The target was the transcriptional repressor SdpR: MHEQMGFRALADPTRRDILHLLAKHEMTIAEVAENFQMTRAAVKKHLTILSEGDLITVRTDGRSKVNALNPAGMKRVADWFTYFDAFWDERLATLKTEIEKDMQ

The starting antibody Fv, with its heavy chain (HC) and light chain (LC) each numbered sequentially, was: VH: QVQLVQSGAEVKKPGASVKVSCKASGYTFLFYSIHWVRQAPGQGLEWIGYIIPILGLAYYNQKFKNRVTMTRDTSTSTAYMELSRLRSEDTAVYYCARVDLTVRYSVHGMDIWGQGTTLTVSS VL: DIQMTQSPSSLSASVGDRVTITCKASQSLLLRGNNYVNWYQQKPGKAPKLLIYAASTLQSGVPSRFSGSGSGTDFTLTISPVQAEDFATYYCQQDVTLTLTFGAGTKLELK

Computed backbone of the complex, before any changes:
Amino acid sequence: MHEQMGFRALADPTRRDILHLLAKHEMTIAEVAENFQMTRAAVKKHLTILSEGDLITVRTDGRSKVNALNPAGMKRVADWFTYFDAFWDERLATLKTEIEKDMQ
Amino acid sequence: QVQLVQSGAEVKKPGASVKVSCKASGYTFLFYSIHWVRQAPGQGLEWIGYIIPILGLAYYNQKFKNRVTMTRDTSTSTAYMELSRLRSEDTAVYYCARVDLTVRYSVHGMDIWGQGTTLTVSS
Amino acid sequence: DIQMTQSPSSLSASVGDRVTITCKASQSLLLRGNNYVNWYQQKPGKAPKLLIYAASTLQSGVPSRFSGSGSGTDFTLTISPVQAEDFATYYCQQDVTLTLTFGAGTKLELK
Repeated sequence: MHEQMGFRALADPTRRDILHLLAKHEMTIAEVAENFQMTRAAVKKHLTILSEGDLITVRTDGRSKVNALNPAGMKRVADWFTYFDAFWDERLATLKTEIEKDMQ
Repeated sequence: QVQLVQSGAEVKKPGASVKVSCKASGYTFLFYSIHWVRQAPGQGLEWIGYIIPILGLAYYNQKFKNRVTMTRDTSTSTAYMELSRLRSEDTAVYYCARVDLTVRYSVHGMDIWGQGTTLTVSS
Repeated sequence: DIQMTQSPSSLSASVGDRVTITCKASQSLLLRGNNYVNWYQQKPGKAPKLLIYAASTLQSGVPSRFSGSGSGTDFTLTISPVQAEDFATYYCQQDVTLTLTFGAGTKLELK
């Protein structure tokens, strides 16, 4: 379930901050790491989770791999929330509330 | 045709809250972030924070983090900023502005601004 | 936070003059070949208007008498020739970090 991986990716405050940074400009792992008190290995783990959740894309630019926000993937996650909300799934409504609460 | 229309002027007492709206039209709301910027009388521009509408991801200037909440309603293409525990120093014009979220080589500024919402905080 | 220092705080000019406004950042705004600095014009009682983004790219609909230059920490906005409608306050703004910051503004007054 790609959407479930997207929800997992959004659960961490650090990954949400990474998404905000990537909303401003695309970045390599090293460039992302410069914005946080974190190792490149730790940042890579976060970026992998975001990529598996389809919330970012990775492309090759010369010798570098560049991470960028994926609005289309983010929209799919948001639409999945709306779909389940329309079916009144109480467990999913609780999850949606927790994710939106953590995003604030 | 592309515009951001804000709610009207507000007069509040210290300790109250205000919620300002910013309705977008003429463009795809989900592909632009909405920033909030204020300007106290005779002063410069001060960034408050912004929201990415797709999932409601907001980030705040630390100065306001404990008093501001930014939300949106994607069905009405409207962004909201709520500021609580108002002080006289919060008297300002509050602007919303959009920034393009189209990734990949995207380097953009705040290209469309709302008309501003005047907030007066006085006893 | 990145400090954005604008100078001068104000200046007077005549129609036809060349004016230069500077903006200095406390750290580099260059990332992956792009300078994350924008310039805005604000007239009294109006919302700011984007003039220049990415240090030197002219926003659509902005007259070519406005230009931006600079890289890294030092940036300039140039108006040449100044017109009567250019009386306004000008702001630089950085967007490289999570918290956006504006310069204090430069008021251009026409003689």

Every structure, and every verdict on binding, came from computation rather than measurement.

## Step 1: HC 57

With HC Leu57Phe, predicted affinity was lower. This CDR-H2 leucine had rested against the target's Arg16, Leu19 and Met103. The variant could not be placed reliably, so we cannot say what the ring did.

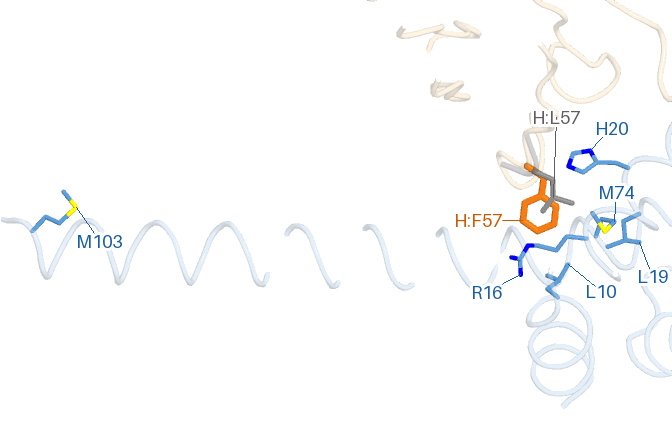
HC Leu57Phe is shown near target Arg16, Leu19 and Met103, with the old side chain gray, the new one orange and target residues blue. Only one of the repeated predictions is pictured each time, with dashes for its possible hydrogen bonds; the text counts only contacts that most of the models share.

## Step 2: HC 57 and 108, LC 98

HC Leu57Ile/His108Asp with LC Leu98Ile also lowered predicted affinity. Both leucines had touched the target, LC Leu98 at His20 and Leu21, while HC His108 had no stable partner. Isoleucine branches closer to the backbone and may have fitted poorly, but there was no trustworthy complex to check.

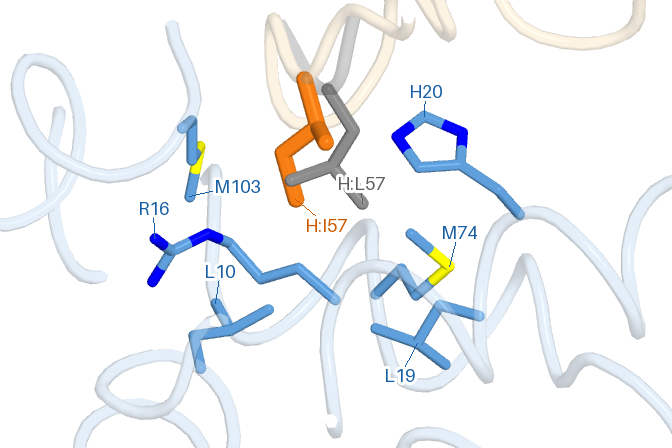
HC Leu57Ile is overlaid on the earlier pose, near target Arg16 and Leu19.

## Step 3: LC 32 and 98

Predicted affinity was lower for LC Arg32Asn/Leu98Asn. In CDR-L1, Arg32 had formed salt bridges with target Glu31 and Asp61, which neutral asparagine cannot do. That was a plausible cost, but a hydrophobic side chain went too, and the new binding geometry was uncertain.

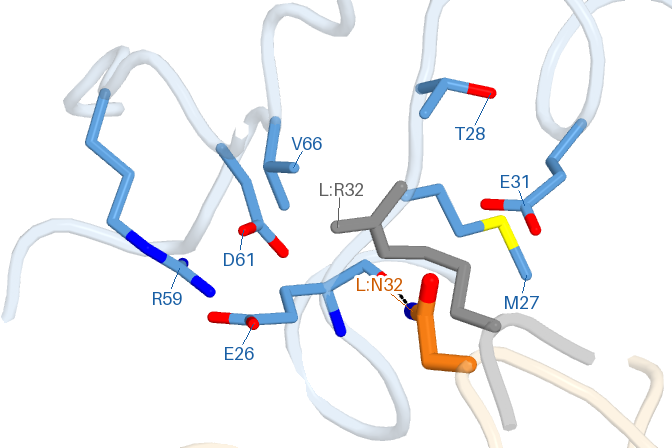
LC Arg32Asn appears with target Glu31, Arg59 and Asp61.

## Step 4: HC 31 and 102

HC Phe31Asp/Thr102Ala gave much higher predicted affinity, and both mutations were carried forward. Neither original residue had held a steady contact, nor did the aspartate at this stage. But in CDR-H3, Ala102 made a backbone-to-backbone hydrogen bond with target Ala23 and leaned on Lys24, while LC Leu98 reached target Asp17. Perhaps the smaller side chain let the loop settle closer, though neither mutation was tested alone.

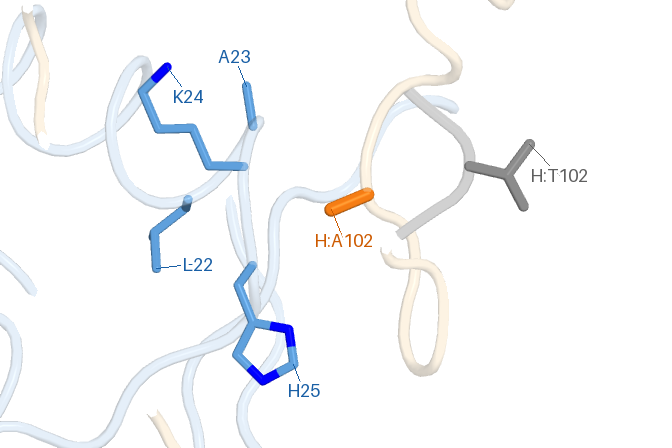
HC Thr102Ala is shown by target Ala23 and Lys24, with the old binder overlaid on the new pose.

## Step 5: LC 36

LC Tyr36Leu moved predicted affinity higher and joined the best design so far. Leucine touched target His25, just as tyrosine had, and nearby LC Arg32 added a contact with target Glu26. A more compact residue may have given CDR-L1 room to adjust.

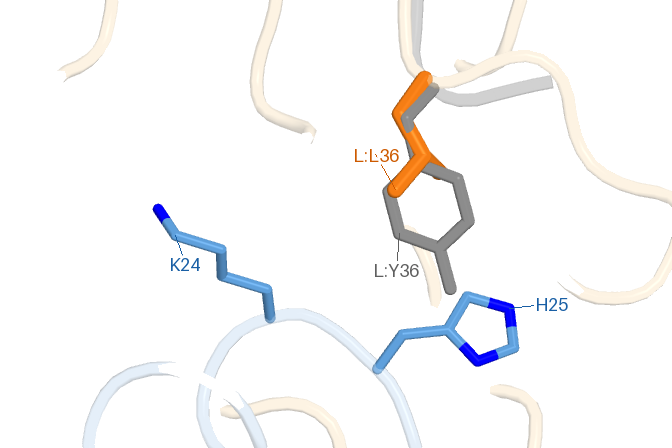
LC Tyr36Leu is drawn beside target Lys24 and His25.

## Step 6: HC 57 and 105, LC 100

HC Leu57Phe/Tyr105Gly with LC Leu100Asp left predicted affinity about the same and was not kept. HC Phe57 retained target Leu10, exchanged Met103 for Arg16, and made a backbone hydrogen bond to His20 as HC Ala58 lost its own. HC Gly105 had no lasting contact. LC Asp100 formed a salt bridge with target Lys24, but LC Asp95 lost one, so the gains looked like trades.

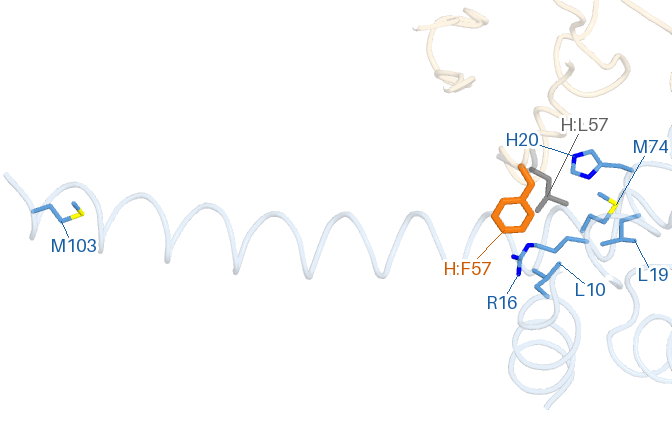
HC Leu57Phe appears among target Leu10, Arg16 and His20.

## Step 7: HC 105, LC 100

With just HC Tyr105Gly and LC Leu100Asp, predicted affinity was again essentially unchanged, and the step 5 design stayed. Glycine, like tyrosine, only grazed target Glu26, and target Lys24 again swapped one aspartate partner for another. Set beside step 6, this suggested that HC Phe57 was roughly neutral in this background.

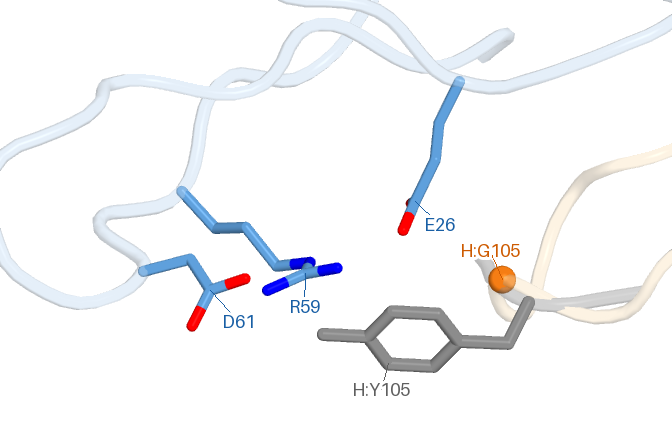
HC Tyr105Gly is shown with target Glu26, Arg59 and Asp61.

## Step 8: HC 54, LC 36 and 95

Combining HC Ile54Glu with LC Leu36Phe/Asp95Phe lowered predicted affinity. HC Ile54 had covered target Pro71, Met74 and Lys75; glutamate traded Pro71 for Ala78 and brought charge to a largely nonpolar patch. LC Phe36 still touched target His25. LC Phe95 lay against target Lys24 and bonded to His25 through its backbone, but gave up the salt bridge. Either change in charge could have hurt.

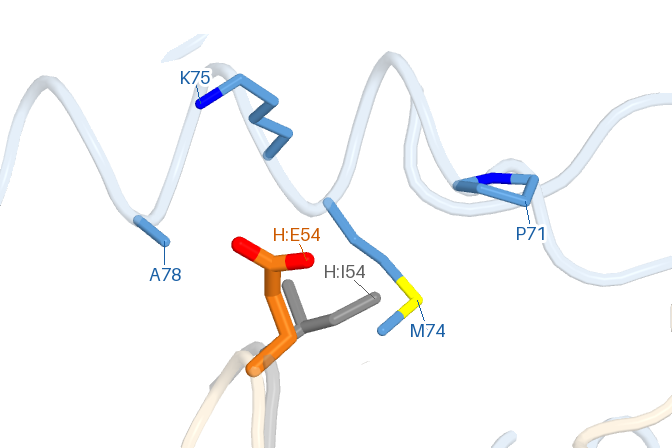
HC Ile54Glu is drawn near target Pro71, Met74 and Lys75.

## Step 9: HC 105, LC 31

Predicted affinity was far lower with HC Tyr105Phe and LC Leu31Tyr. Locally, you would not have guessed it: HC Phe105 met target His25, and LC Tyr31 kept leucine's partners while adding target Met27 and a hydrogen bond to the Glu31 backbone. Elsewhere, however, contacts with target Pro71, Glu26 and Asp17 were lost. Accommodating the pair may have shifted the wider interface.

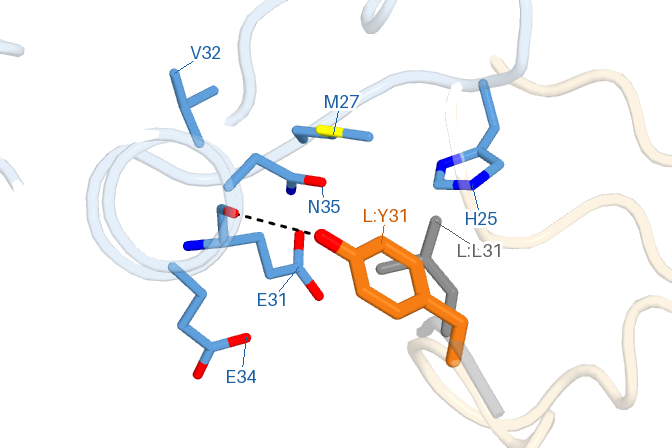
LC Leu31Tyr appears beside target His25, Met27 and Glu31.

## Step 10: HC 101

HC Leu101Glu alone sent predicted affinity sharply lower. Leucine had only brushed target Ala23, and glutamate pressed against it, while CDR-H2 lost contact with target Pro71 and Met103. Alanine's methyl group cannot compensate a carboxylate for lost water, which may explain the penalty.

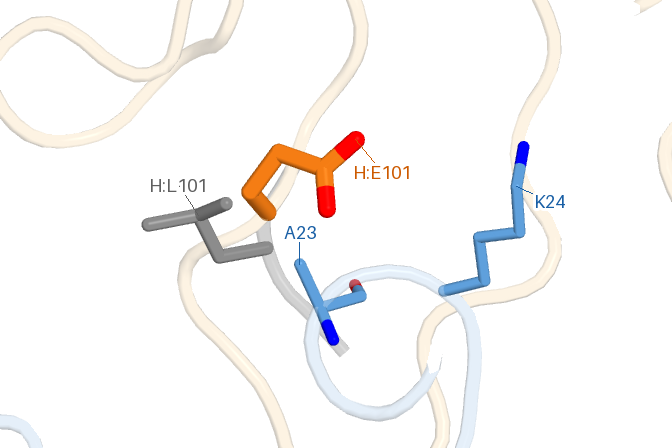
HC Leu101Glu is shown next to target Ala23 and Lys24.

## Step 11: HC 55, LC 98

For HC Leu55Tyr with LC Leu98Arg, predicted affinity was much lower. HC Leu55 had nestled among the target's hydrophobic Leu10, Met74, Val77, Ala78 and Phe81, and LC Leu98 against its Asp17, His20 and Leu21. Larger, more polar residues may not have suited these sites, but no dependable pose emerged to show it.

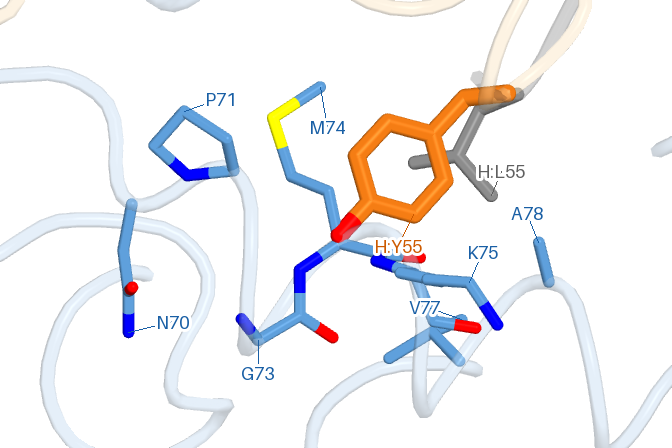
HC Leu55Tyr is overlaid on the earlier pose, near target Met74, Val77 and Ala78.

## Step 12: HC 100, 105 and 106

HC Asp100Arg/Tyr105Gly/Ser106Arg had higher predicted affinity and became the best design so far. Within CDR-H3, Gly105 gained a backbone hydrogen bond to target His25. Like their predecessors, HC Arg100 had no steady partner and HC Arg106 only skimmed target Lys24. Glycine had brought no net gain alongside LC Asp100, so its context probably mattered. The arginines might have reshaped the loop, but their contacts did not explain the result.

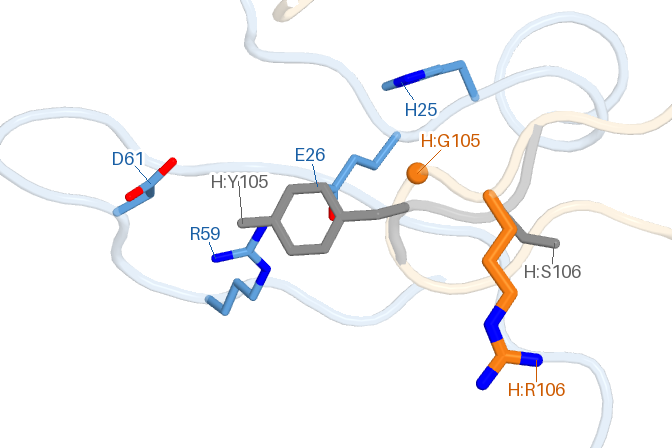
HC Tyr105Gly/Ser106Arg is drawn with target His25, Glu26, Arg59 and Asp61.

## Step 13: HC 57 and 104, LC 96

HC Leu57Phe/Arg104Thr with LC Val96Leu came out lower in predicted affinity. Threonine removed a like-charge pairing with target Arg59, but also the packing against it. HC Phe57 exchanged target Met103 for Leu10, and LC Leu96 made only glancing contacts. Target His25 gained a hydrogen bond from LC Asp95 but lost those from HC Gly105 and LC Asn34, possibly a poor exchange.

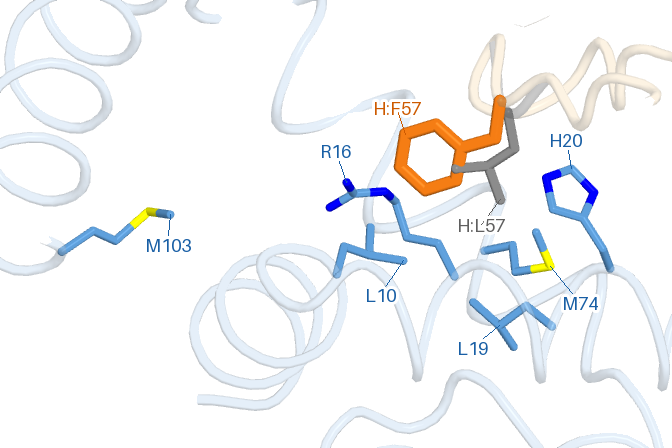
HC Leu57Phe is shown near target Leu10, Arg16 and Met103.

## Step 14: HC 50 and 58, LC 98

Predicted affinity fell with HC Tyr50Gln/Ala58Tyr and LC Leu98Gln. HC Gln50 lacked tyrosine's hydrogen bond to target His20, and LC Gln98 left target Asp17, His20 and Leu21 for Phe36. Hydrogen bonds to target His25 also disappeared. HC Tyr58 bonded to the backbone of target Met103 and Gln104, and its neighbors to His20, but apparently this did not compensate.

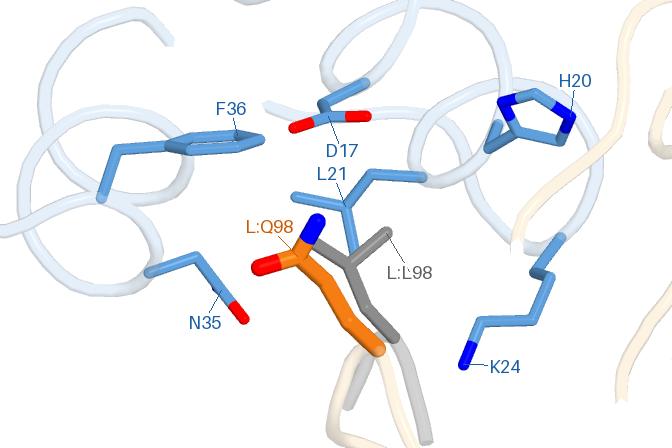
LC Leu98Gln appears with target Asp17, His20, Leu21 and Phe36.

## Step 15: HC 57 and 59

HC Leu57Thr/Tyr59Asn gave lower predicted affinity. Threonine hydrogen-bonded to target His20 but let go of Met103, and asparagine lost tyrosine's contact with target Asp17. The same loop also slipped from target Pro71, Val77 and Ala78. The lost packing seemed to outweigh the new polar bonds.

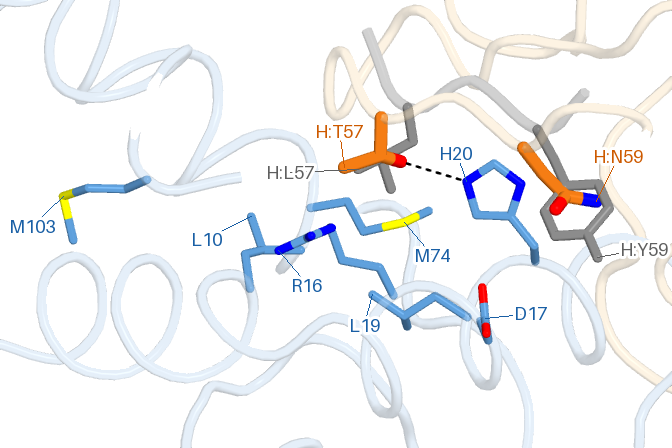
HC Leu57Thr/Tyr59Asn is drawn near target Arg16, Asp17, His20 and Met103.

## What the predictions favored

The best design overall came from step 12, with far higher predicted affinity than the start and a confidently modelled interface. It carried HC Phe31Asp/Asp100Arg/Thr102Ala/Tyr105Gly/Ser106Arg and LC Tyr36Leu.

Its sequence was: VH: QVQLVQSGAEVKKPGASVKVSCKASGYTFLDYSIHWVRQAPGQGLEWIGYIIPILGLAYYNQKFKNRVTMTRDTSTSTAYMELSRLRSEDTAVYYCARVRLAVRGRVHGMDIWGQGTTLTVSS VL: DIQMTQSPSSLSASVGDRVTITCKASQSLLLRGNNLVNWYQQKPGKAPKLLIYAASTLQSGVPSRFSGSGSGTDFTLTISPVQAEDFATYYCQQDVTLTLTFGAGTKLELK

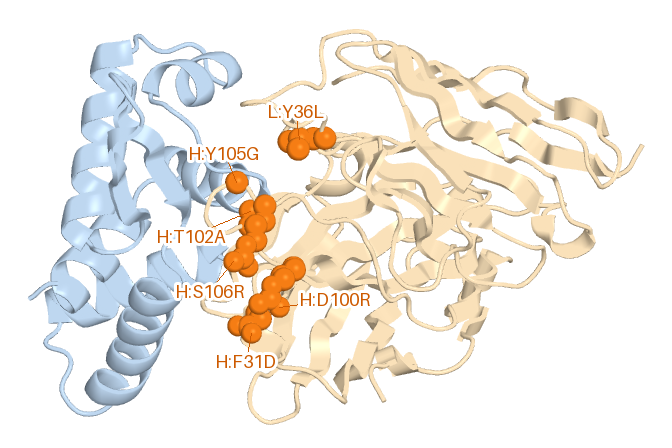
The whole final complex shows the target in pale blue, the binder in pale orange and side chains that differ from the start as orange spheres.

So what did SdpR want? First, the predictions favored aliphatic side chains on its helices: HC Ile54 and Leu55 around target Met74, HC Leu57 by target Arg16 and Met103, and LC Leu98 by target Leu21. HC Tyr50 and Tyr59 supplied aromatic packing on target His20.

Second, they favored small CDR-H3 residues, Ala102 and Gly105, whose backbones bonded to target Ala23 and His25, although both arrived with other mutations. Beside that histidine, LC position 36 did better with leucine than tyrosine.

Third, the final model paired charges: LC Arg32 with target Glu31 and Asp61, LC Asp95 with target Lys24, and HC Asp31 with target Lys75.

The predictions argued against glutamate at HC 101 and, less directly, against polar replacements at the aliphatic positions or a bulky ring at LC 31. New local contacts tended not to pay when established ones were lost elsewhere.